Designing an antibody against a HepT family toxin

The target is a HepT family RNase toxin from a type VII toxin-antitoxin system of Exiguobacterium, possibly one domain of the protein. The site spans helices near both ends of its sequence and neighbouring loops, mixing hydrophobic and charged side chains.

Target: MDNAVLHKIKTIENALRRIQDVYADAPNLLKDYTKLDSIIMNIQRACEASIDLSMYLVRTHKLGIPKSRRDGFRLLEEAHLIDVSLAISLINMIEFCRIAIHDDQAIDLNNLRKIINHQLEDFLTFILIVVQSDI

Starting antibody Fv: VH: EVQLVESGGGLVQPGGSLRLSCAASGFTFRSSAMSWVRQAPGKGLEWVSVILPRGRTGYADSVKGRFTISRHNSKNTLYLQMNSLRAEDTAVYYCARNEAGLKVWGQGTTVTVSS VL: DIVMTQSPSFLSASVGDRVTITCRASQGVYSWVAWYQQKPGKAPKLLIYAYFWLQSGVPSRFSGSGSGTEFTLTISSLQPEDFATYYCQQFSSSLPYTFGQGTKLEIK

Backbone model:
Amino acid sequence: MDNAVLHKIKTIENALRRIQDVYADAPNLLKDYTKLDSIIMNIQRACEASIDLSMYLVRTHKLGIPKSRRDGFRLLEEAHLIDVSLAISLINMIEFCRIAIHDDQAIDLNNLRKIINHQLEDFLTFILIVVQSDI
Amino acid sequence: EVQLVESGGGLVQPGGSLRLSCAASGFTFRSSAMSWVRQAPGKGLEWVSVILPRGRTGYADSVKGRFTISRHNSKNTLYLQMNSLRAEDTAVYYCARNEAGLKVWGQGTTVTVSS
Amino acid sequence: DIVMTQSPSFLSASVGDRVTITCRASQGVYSWVAWYQQKPGKAPKLLIYAYFWLQSGVPSRFSGSGSGTEFTLTISSLQPEDFATYYCQQFSSSLPYTFGQGTKLEIK
């Protein structure tokens, strides 16, 4: 496993630990914009590293040429390296971050709570799949 | 309801063979890595074998050359073919879904190797 | 093979105690560590994976930490249902995926 892959894995782990720390300290997250921005930024860091890892897997397994940055997850699912629910979860978090960061619309706080409470572990599932692919 | 159900355990003489099955439901079996883990009476857990979604396999040194892990994706079934069995292979055998850790375990099937 | 060594092998404690179990890996290669609880006659149950992440449905009194070759499982306030045997397991990029020898936690 090369050092660039290990760096992306560490980025995801650190982002997830940071989200947990901030969320535990701010149960009324909805009223603290600084903590809210920190959580969204760390979800974005995990998403970007996951996209990079998906491209690594597509390249090393020779799964074709992705049509876009997020198309790697489709190729991984078609090759049965990830299941459809994991692919959907990761793509949904990527889309959430795109809207929250680049669109001036109000943040969907119900969706954010769902991500924090139920979806963040999907990043760890994906990391393990990357680690296992080197076997 | 993710479930794993092992079967095929029993009593077998040393040198004999046995095939274990693990029926899986409630998840995308073909995209999951799957493991066998065993536990001898009164002893700790021992990892036995893994099979990856694309068919690569791995084995503990204690079973290499004697045990073969396999899968039938359309039947959602994991197998362990155990040949040249020895008394030290006596254990409860668990199948487990290998994701981020072994998240789902079956209840186990008992293999007893005795003359 | 990466050897996982747990300490202690046996632990006697009272309800309400803070309990720490340590697992040491023989190599510092990047490793995922999981912790399991097993009660007599039952299959093991995953508590923690990726050394720090609590599995869904596991009480928050359980936590994991560590770095490099040393990893810990902590129970912040022991409950009657926590008396069991605990195992660590490593998931390195090389096989086998070895377990620690186990730590039996008994009521004092």
């Amino acid at each position: 496993m090369d050092n660039a892959v290990l760096h992306k894995i560490k980025t995801i782990e650190n982002a997830l630990r940071r989200i947990q720390d901030v969320y535990a300290d701010a149960p009324n997250l909805l009223k603290d914009y600084t903590k809210l921005d920190s959580i969204i930024m760390n979800i974005q860091r995990a998403c970007e590293a996951s996209i990079d890892l998906s491209m690594y897997l597509v390249r090393t397994h020779k799964l074709g040429i992705p049509k876009s940055r997020r198309d790697g997850f489709r190729l991984l699912e078609e090759a049965h390296l990830i299941d459809v629910s994991l692919a959907i979860s990761l793509i949904n978090m990527i889309e959430f971050c795109r809207i929250a960061i680049h669109d001036d619309q109000a943040i969907d706080l119900n969706n954010l709570r769902k991500i924090i409470n139920h979806q963040l572990e999907d990043f760890l599932t994906f990391i393990l799949i990357v680690v296992q692919s080197d076997i | 309801e993710v479930q794993l159900v092992e079967s095929g355990g029993g009593l077998v003489q040393p040198g004999g063979s046995l095939r274990l099955s693990c029926a899986a439901s409630g998840f995308t079996f073909r995209s999951s890595a799957m493991s066998w883990v065993r536990q001898a009476p009164g002893k700790g857990l021992e990892w036995v074998s893994v099979i990856l979604p694309r068919g690569r396999t791995g084995y503990a040194d204690s079973v290499k050359g004697r045990f073969t892990i396999s899968r039938h994706n359309s039947k959602n079934t994991l197998y362990l073919q155990m040949n040249s069995l020895r008394a030290e292979d006596t254990a409860v055998y668990y199948c487990a879904r290998n994701e981020a850790g072994l998240k789902v375990w079956g209840q186990g099937t008992t293999v007893t190797v005795s003359s | 093979d990466i050897v996982m060594t747990q300490s202690p092998s046996f632990l006697s404690a009272s309800v309400g105690d803070r309990v720490t179990i340590t697992c040491r890996a023989s190599q510092g290669v990047y490793s995922w560590v999981a912790w399991y609880q097993q009660k007599p006659g039952k299959a093991p149950k995953l508590l923690i994976y990726a050394y720090f992440w609590l599995q869904s449905g596991v009480p928050s009194r359980f936590s994991g930490s560590g770095s490099g070759t040393e990893f810990t499982l902590t129970i912040s306030s022991l409950q009657p249902e926590d008396f069991a045997t605990y195992y660590c397991q490593q998931f390195s990029s090389s096989l086998p995926y070895t377990f620690g020898q186990g730590t039996k936690l008994e009521i004092k």

All structures and outcomes are computed, so changes in binding are predictions rather than measurements. HC and LC mark the antibody's heavy and light chains, and residues with neither label belong to the target. Numbering is sequential along each chain. The baseline is the best design so far.

1. Q: What does LC Y97F do in CDR-L3? A: Predicted binding is about the same, and the baseline stays. Either ring rests against Ile135, suggesting that the tyrosine hydroxyl adds little.

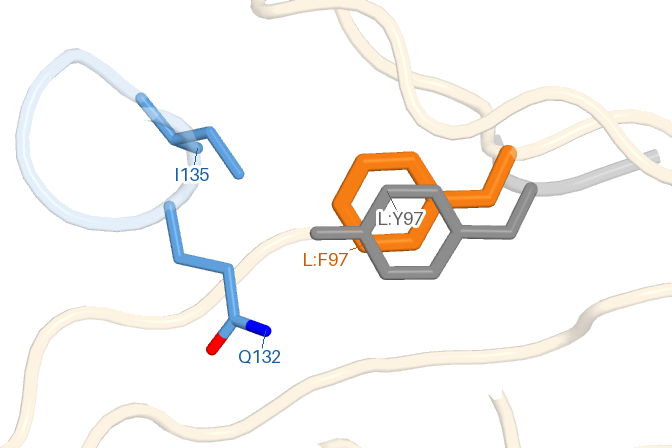
LC Y97F near Gln132 and Ile135, with the old side chain gray, the new one orange and target residues blue. These views use one predicted model apiece and draw its polar contacts as dashes; the discussion ignores those that don't recur across predictions.

2. Q: How does HC R54G fare with LC Y30S/L95P/P96R? A: This variant is a far poorer predicted binder. In the baseline, HC Arg54 meets Leu81, LC Tyr30 meets Leu6 and LC Leu95 meets Ile135, while LC Pro96 has no regular partner. The variant cannot be placed reliably, and no single mutation can be blamed.

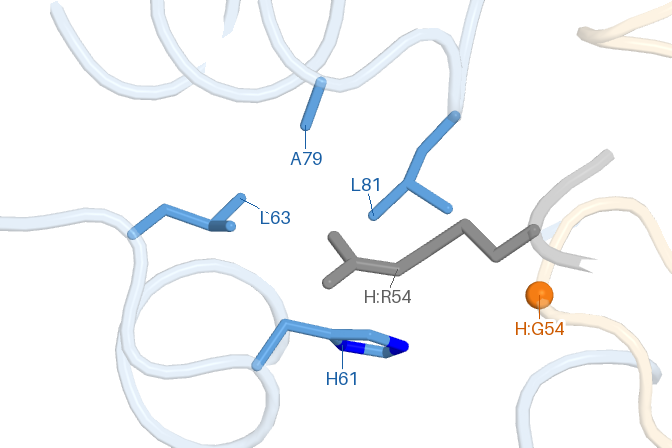
HC R54G with target His61, Leu63, Ala79 and Leu81.

3. Q: What follows from HC R30H in CDR-H1? A: Predicted affinity falls sharply. Histidine lies against His80 just as arginine does, and LC Phe52 even gains contact with Leu16, so the contacts do not explain the loss.

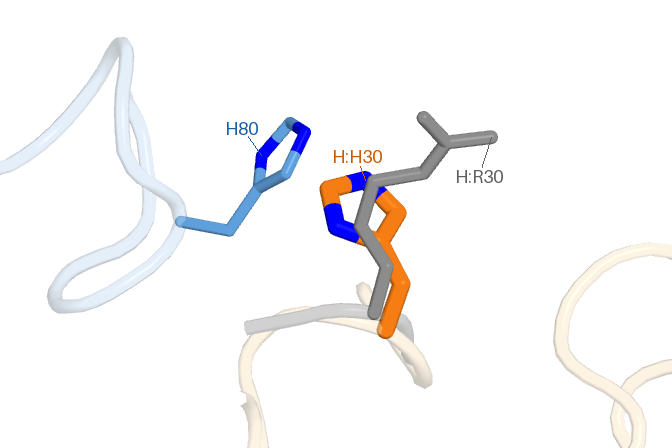
HC R30H beside target His80.

4. Q: What if CDR-L3 takes an acid, LC Y97E? A: Predicted binding is stronger, and this becomes the baseline. Glutamate gives up the ring's contact with Ile135 and finds no lasting partner. Elsewhere, CDR-H1 leaves His80 and Asp83, while LC Trp32 and LC Tyr51 gain hydrogen bonds to Glu13, so the benefit may be indirect.

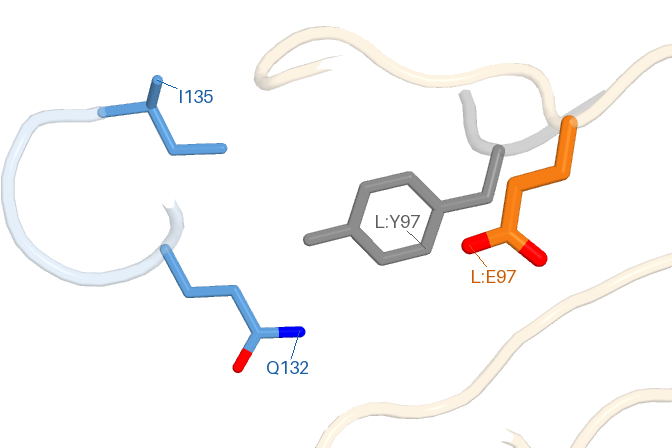
LC Y97E with target Gln132 and Ile135.

5. Q: What comes of a larger ring in CDR-L2, LC F52W? A: The variant is predicted to bind worse. Phenylalanine lies across Glu13, Leu16, Arg17 and Gln20, whereas tryptophan hydrogen-bonds to Gln20 but leaves Leu16. CDR-H1 regains its contacts, yet LC Trp32 and LC Tyr51 lose their bonds to Glu13, which may cost more.

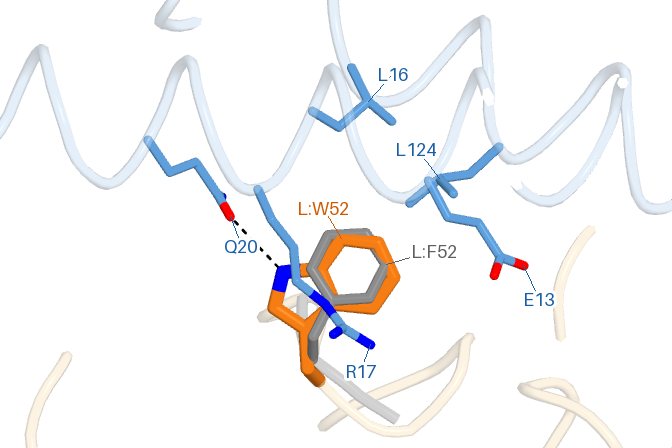
LC F52W among target Glu13, Leu16, Arg17 and Gln20.

6. Q: And a smaller ring in CDR-L1, LC W32F? A: The modelled interaction gets much weaker. Tryptophan touches Leu124 and Ile127 and donates a hydrogen bond to Glu13. Phenylalanine sits among Ile9, Ile127, Leu128 and Val131 but has no donor. LC Tyr30 and LC Tyr51 also lose their bonds to Glu13, a network this baseline seems to depend on.

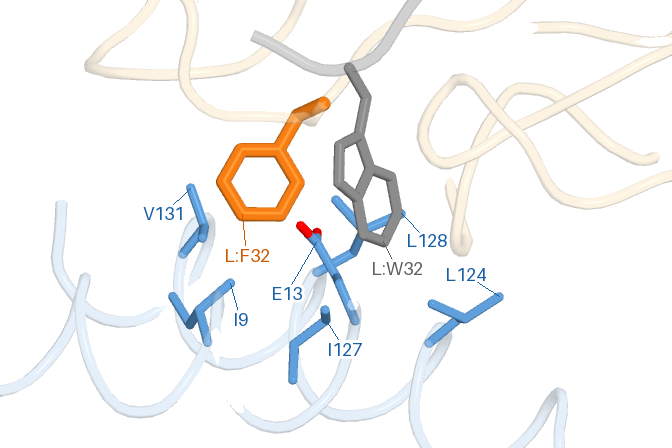
LC W32F with target Ile9, Glu13, Ile127 and Val131.

7. Q: How does an aliphatic side chain, LC F52L, compare? A: Predicted binding is far weaker. Leucine may be too small to replace the ring lying along the helix from Glu13 to Gln20, but without a trustworthy model of the complex this remains a guess.

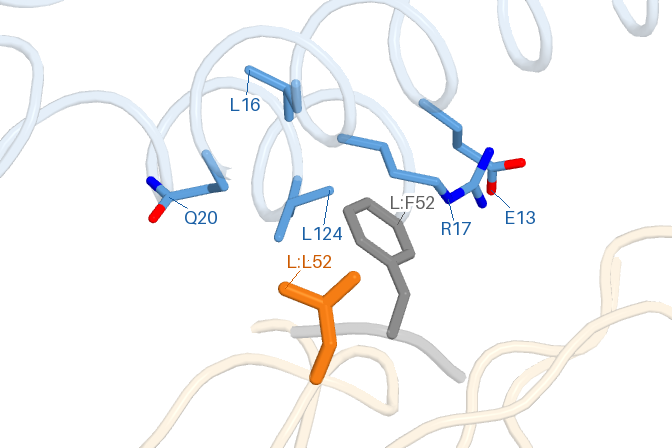
LC F52L near target Glu13, Leu16, Arg17 and Gln20.

8. Q: What happens when HC E99Q joins LC W32F/F52W/E97Y? A: Predicted affinity rises, and all four mutations enter the baseline. The antibody shifts, restoring CDR-H1 to His80 and Asp83 while LC Tyr30 leaves Ile9 and Glu13. HC Gln99 meets Thr125, whereas glutamate only grazes Leu128. LC Phe32 trades the Glu13 bond for Ile9, Leu128 and Val131, LC Trp52 adds Leu124 and a Gln20 hydrogen bond, and LC Tyr97 brushes Gln132 and Ile135. LC W32F and LC F52W each lose alone, so the new pose may accommodate them, but no one mutation can take the credit.

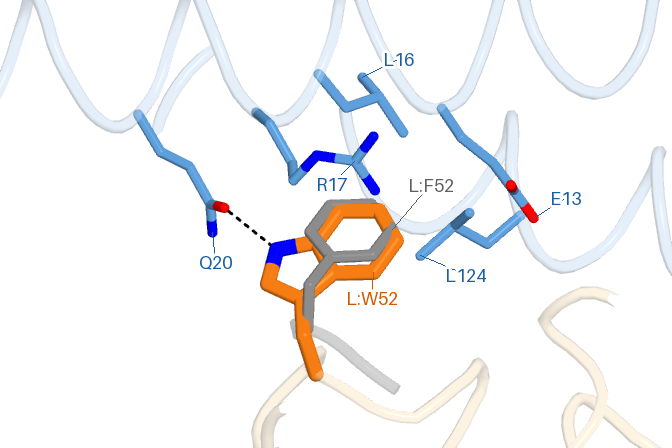
LC F52W with target Glu13, Leu16, Arg17, Gln20 and Leu124.

9. Q: What is the effect of LC S92D in CDR-L3? A: The variant is a poorer predicted binder. Both side chains only skim Val131. LC Tyr49 gains a hydrogen bond to Glu121, but HC Gln99 loses Thr125 and LC Phe32 loses Ile9. A charge beside hydrophobic surface may be costly to strip of water.

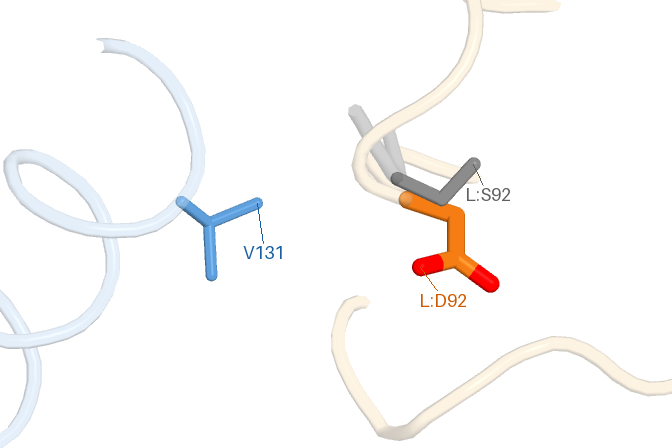
LC S92D beside target Val131.

10. Q: What about HC S31T with LC S31G/Y51S/Y97D? A: Predicted affinity falls steeply. The baseline has HC Ser31 against His80 and Asp83, LC Tyr97 near Gln132 and Ile135, and hydrogen bonds from LC Ser31 to Glu13 and LC Tyr51 to Arg17. Removing those bonding hydroxyls may matter, but the variant yields no dependable structure to check.

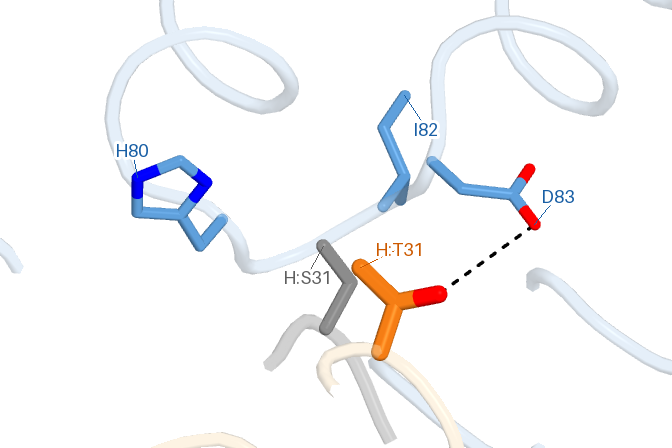
HC S31T with target His80, Ile82 and Asp83.

11. Q: How does CDR-H3 respond to HC A100Y? A: Predicted binding is weaker. Alanine just reaches Thr125 and Leu128, while tyrosine presses against Leu124, Ile127 and Leu128. Although LC Tyr49 gains a bond to Glu121, LC Phe32 loses Leu128 and HC Gln99 loses Thr125, so this ring may displace its neighbours.

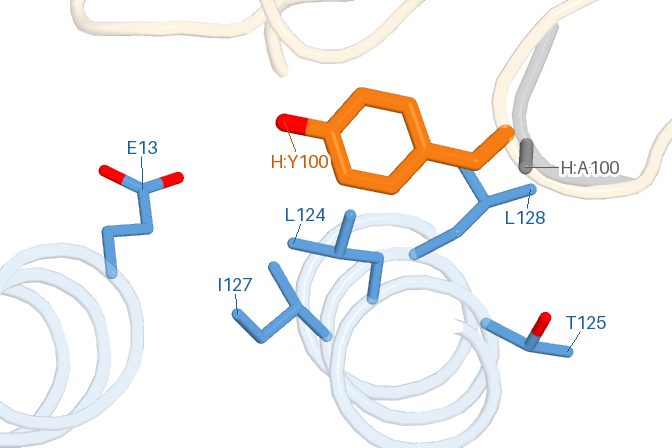
HC A100Y among target Leu124, Thr125, Ile127 and Leu128.

12. Q: What does removing a charge from CDR-H2 with HC R54L do? A: Predicted affinity is essentially unchanged, so arginine stays. Leucine keeps Leu81 and exchanges a hydrogen bond to the Ala79 backbone for contact with His61, while HC Ala100 settles onto Leu128. The gains and loss appear to cancel.

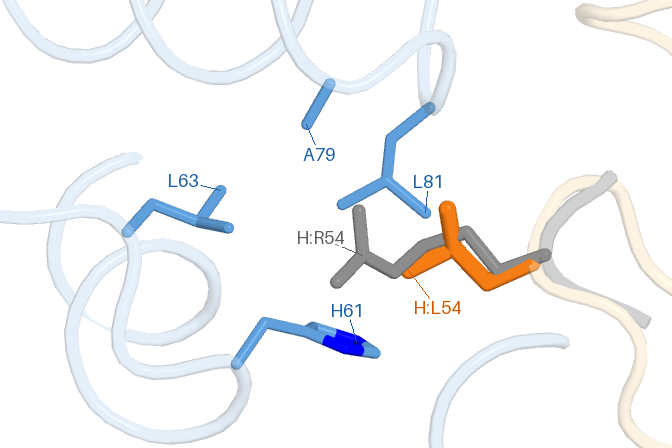
HC R54L with target His61, Ala79 and Leu81.

13. Q: Where does HC R97F with LC S31A/F91H/S93P lead? A: The modelled interaction gets weaker. The salt bridge from HC Arg97 to Asp83 disappears, as do hydrogen bonds from LC Ser31 to Glu13 and HC Arg54 to Ala79. LC His91 meets Leu128 more lightly than phenylalanine does, while LC Pro93 keeps Asp134 and adds Met1 and Val131. The polar losses plausibly dominate, though none is tested alone.

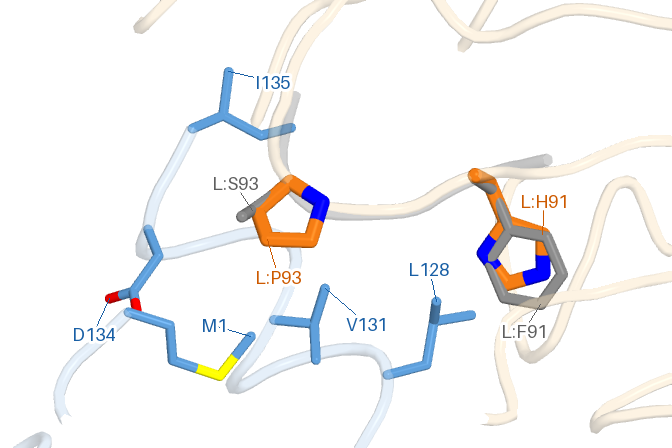
LC F91H/S93P with target Met1, Leu128, Val131 and Asp134.

14. Q: What does the framework mutation LC Y49I bring? A: The variant is a better predicted binder and becomes the baseline. Isoleucine keeps tyrosine's contact with Leu124 and adds Glu121, which also gains a salt bridge to HC Lys103 and a hydrogen bond from LC Trp53. HC Ala100 gains Leu128 as HC Gln99 loses Thr125. The smaller side chain may let its neighbours close around Glu121.

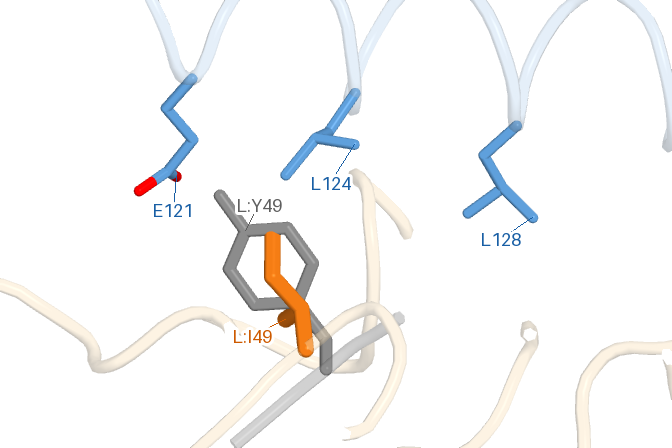
LC Y49I near target Glu121, Leu124 and Leu128.

15. Q: How does HC A100W fare in CDR-H3? A: Predicted binding holds about level, and alanine stays. Tryptophan keeps Leu128, reaches Leu124 and hydrogen-bonds to its backbone. The cost of fitting a bulky ring here may offset the added contact.

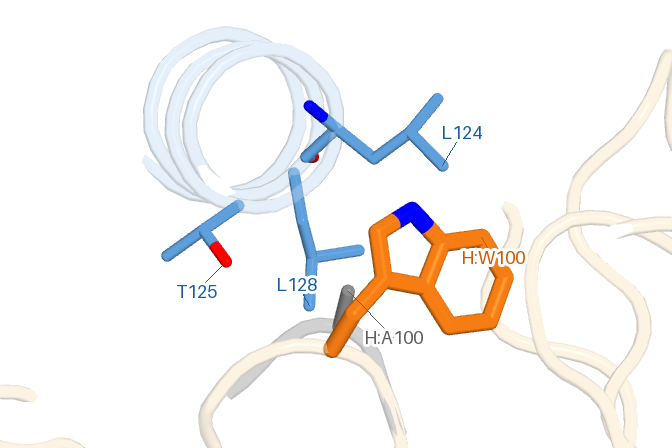
HC A100W with target Leu124, Thr125 and Leu128.

16. Q: What results from HC A33L with LC I49V/Q55L/F91E? A: The variant is predicted to bind worse. HC Leu33 and LC Glu91 firm up faint contacts with Gln132 and Leu128, respectively, though the latter sets a charge against a hydrophobic residue. LC Val49 withdraws from Glu121, LC Leu55 cannot keep glutamine's hydrogen bond to it, and LC Trp52 loses its Gln20 bond. Loosening around Glu121 is one possible cause.

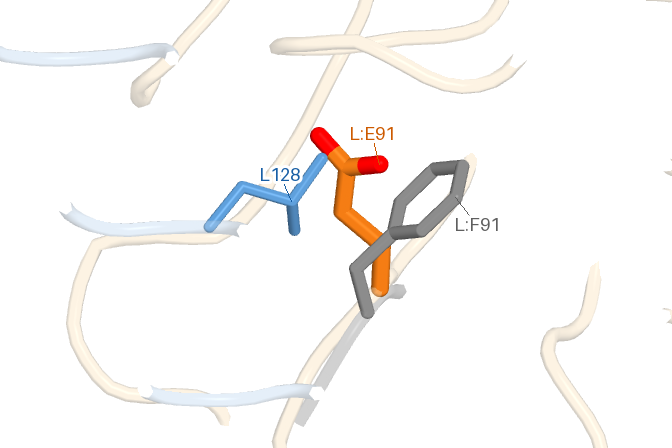
LC F91E beside target Leu128.

17. Q: What if CDR-L2 takes a positive charge, LC W53R? A: Predicted binding is much weaker. Tryptophan nestles among Leu16, Gln20, Leu120 and Leu124 and hydrogen-bonds to Glu121. Arginine keeps Leu124 and bonds to Gln20 and the backbone of Ile116 and Asn117, which apparently cannot replace a broad ring covering the leucines.

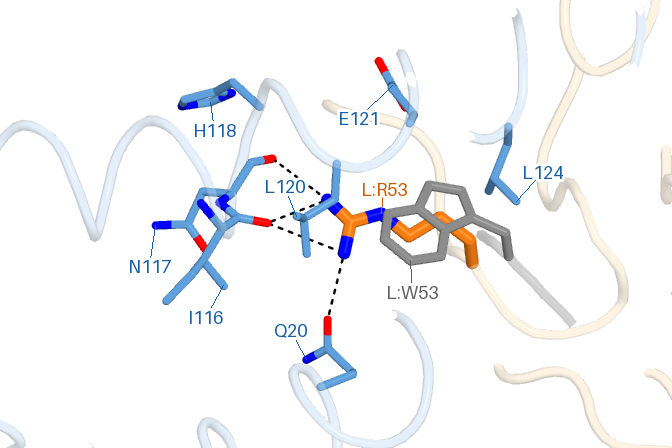
LC W53R with target Gln20, Ile116, Asn117, Glu121 and Leu124.

The best design is variant 14, a far better predicted binder than the start, with a confidently modelled interface. It carries HC E99Q and LC W32F/Y49I/F52W, with LC Tyr97 restored.

Final design: VH: EVQLVESGGGLVQPGGSLRLSCAASGFTFRSSAMSWVRQAPGKGLEWVSVILPRGRTGYADSVKGRFTISRHNSKNTLYLQMNSLRAEDTAVYYCARNQAGLKVWGQGTTVTVSS VL: DIVMTQSPSFLSASVGDRVTITCRASQGVYSFVAWYQQKPGKAPKLLIIAYWWLQSGVPSRFSGSGSGTEFTLTISSLQPEDFATYYCQQFSSSLPYTFGQGTKLEIK

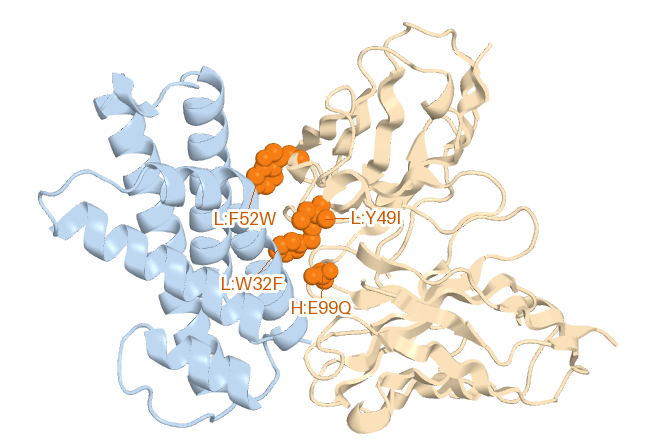
The final complex, with the target pale blue, the antibody pale orange and side chains that differ from the start as orange spheres.

The predictions favor a binder that covers the hydrophobic helix faces and pairs with the charges around them. Large aromatics suit LC 52 and LC 53, covering Leu16 while hydrogen-bonding to Gln20 and Glu121. LC 32 places a ring near Ile127, with the choice of ring depending on the accompanying mutations, and isoleucine suits LC 49 beside Leu124. Each central acid has polar partners: LC Ser31 for Glu13, HC Arg97 for Asp83, and HC Lys103 and LC Gln55 for Glu121.

The predictions argue against leucine at LC 52, arginine at LC 53, aspartate at LC 92 and histidine at HC 30, and they give no reward for a large ring at HC 100.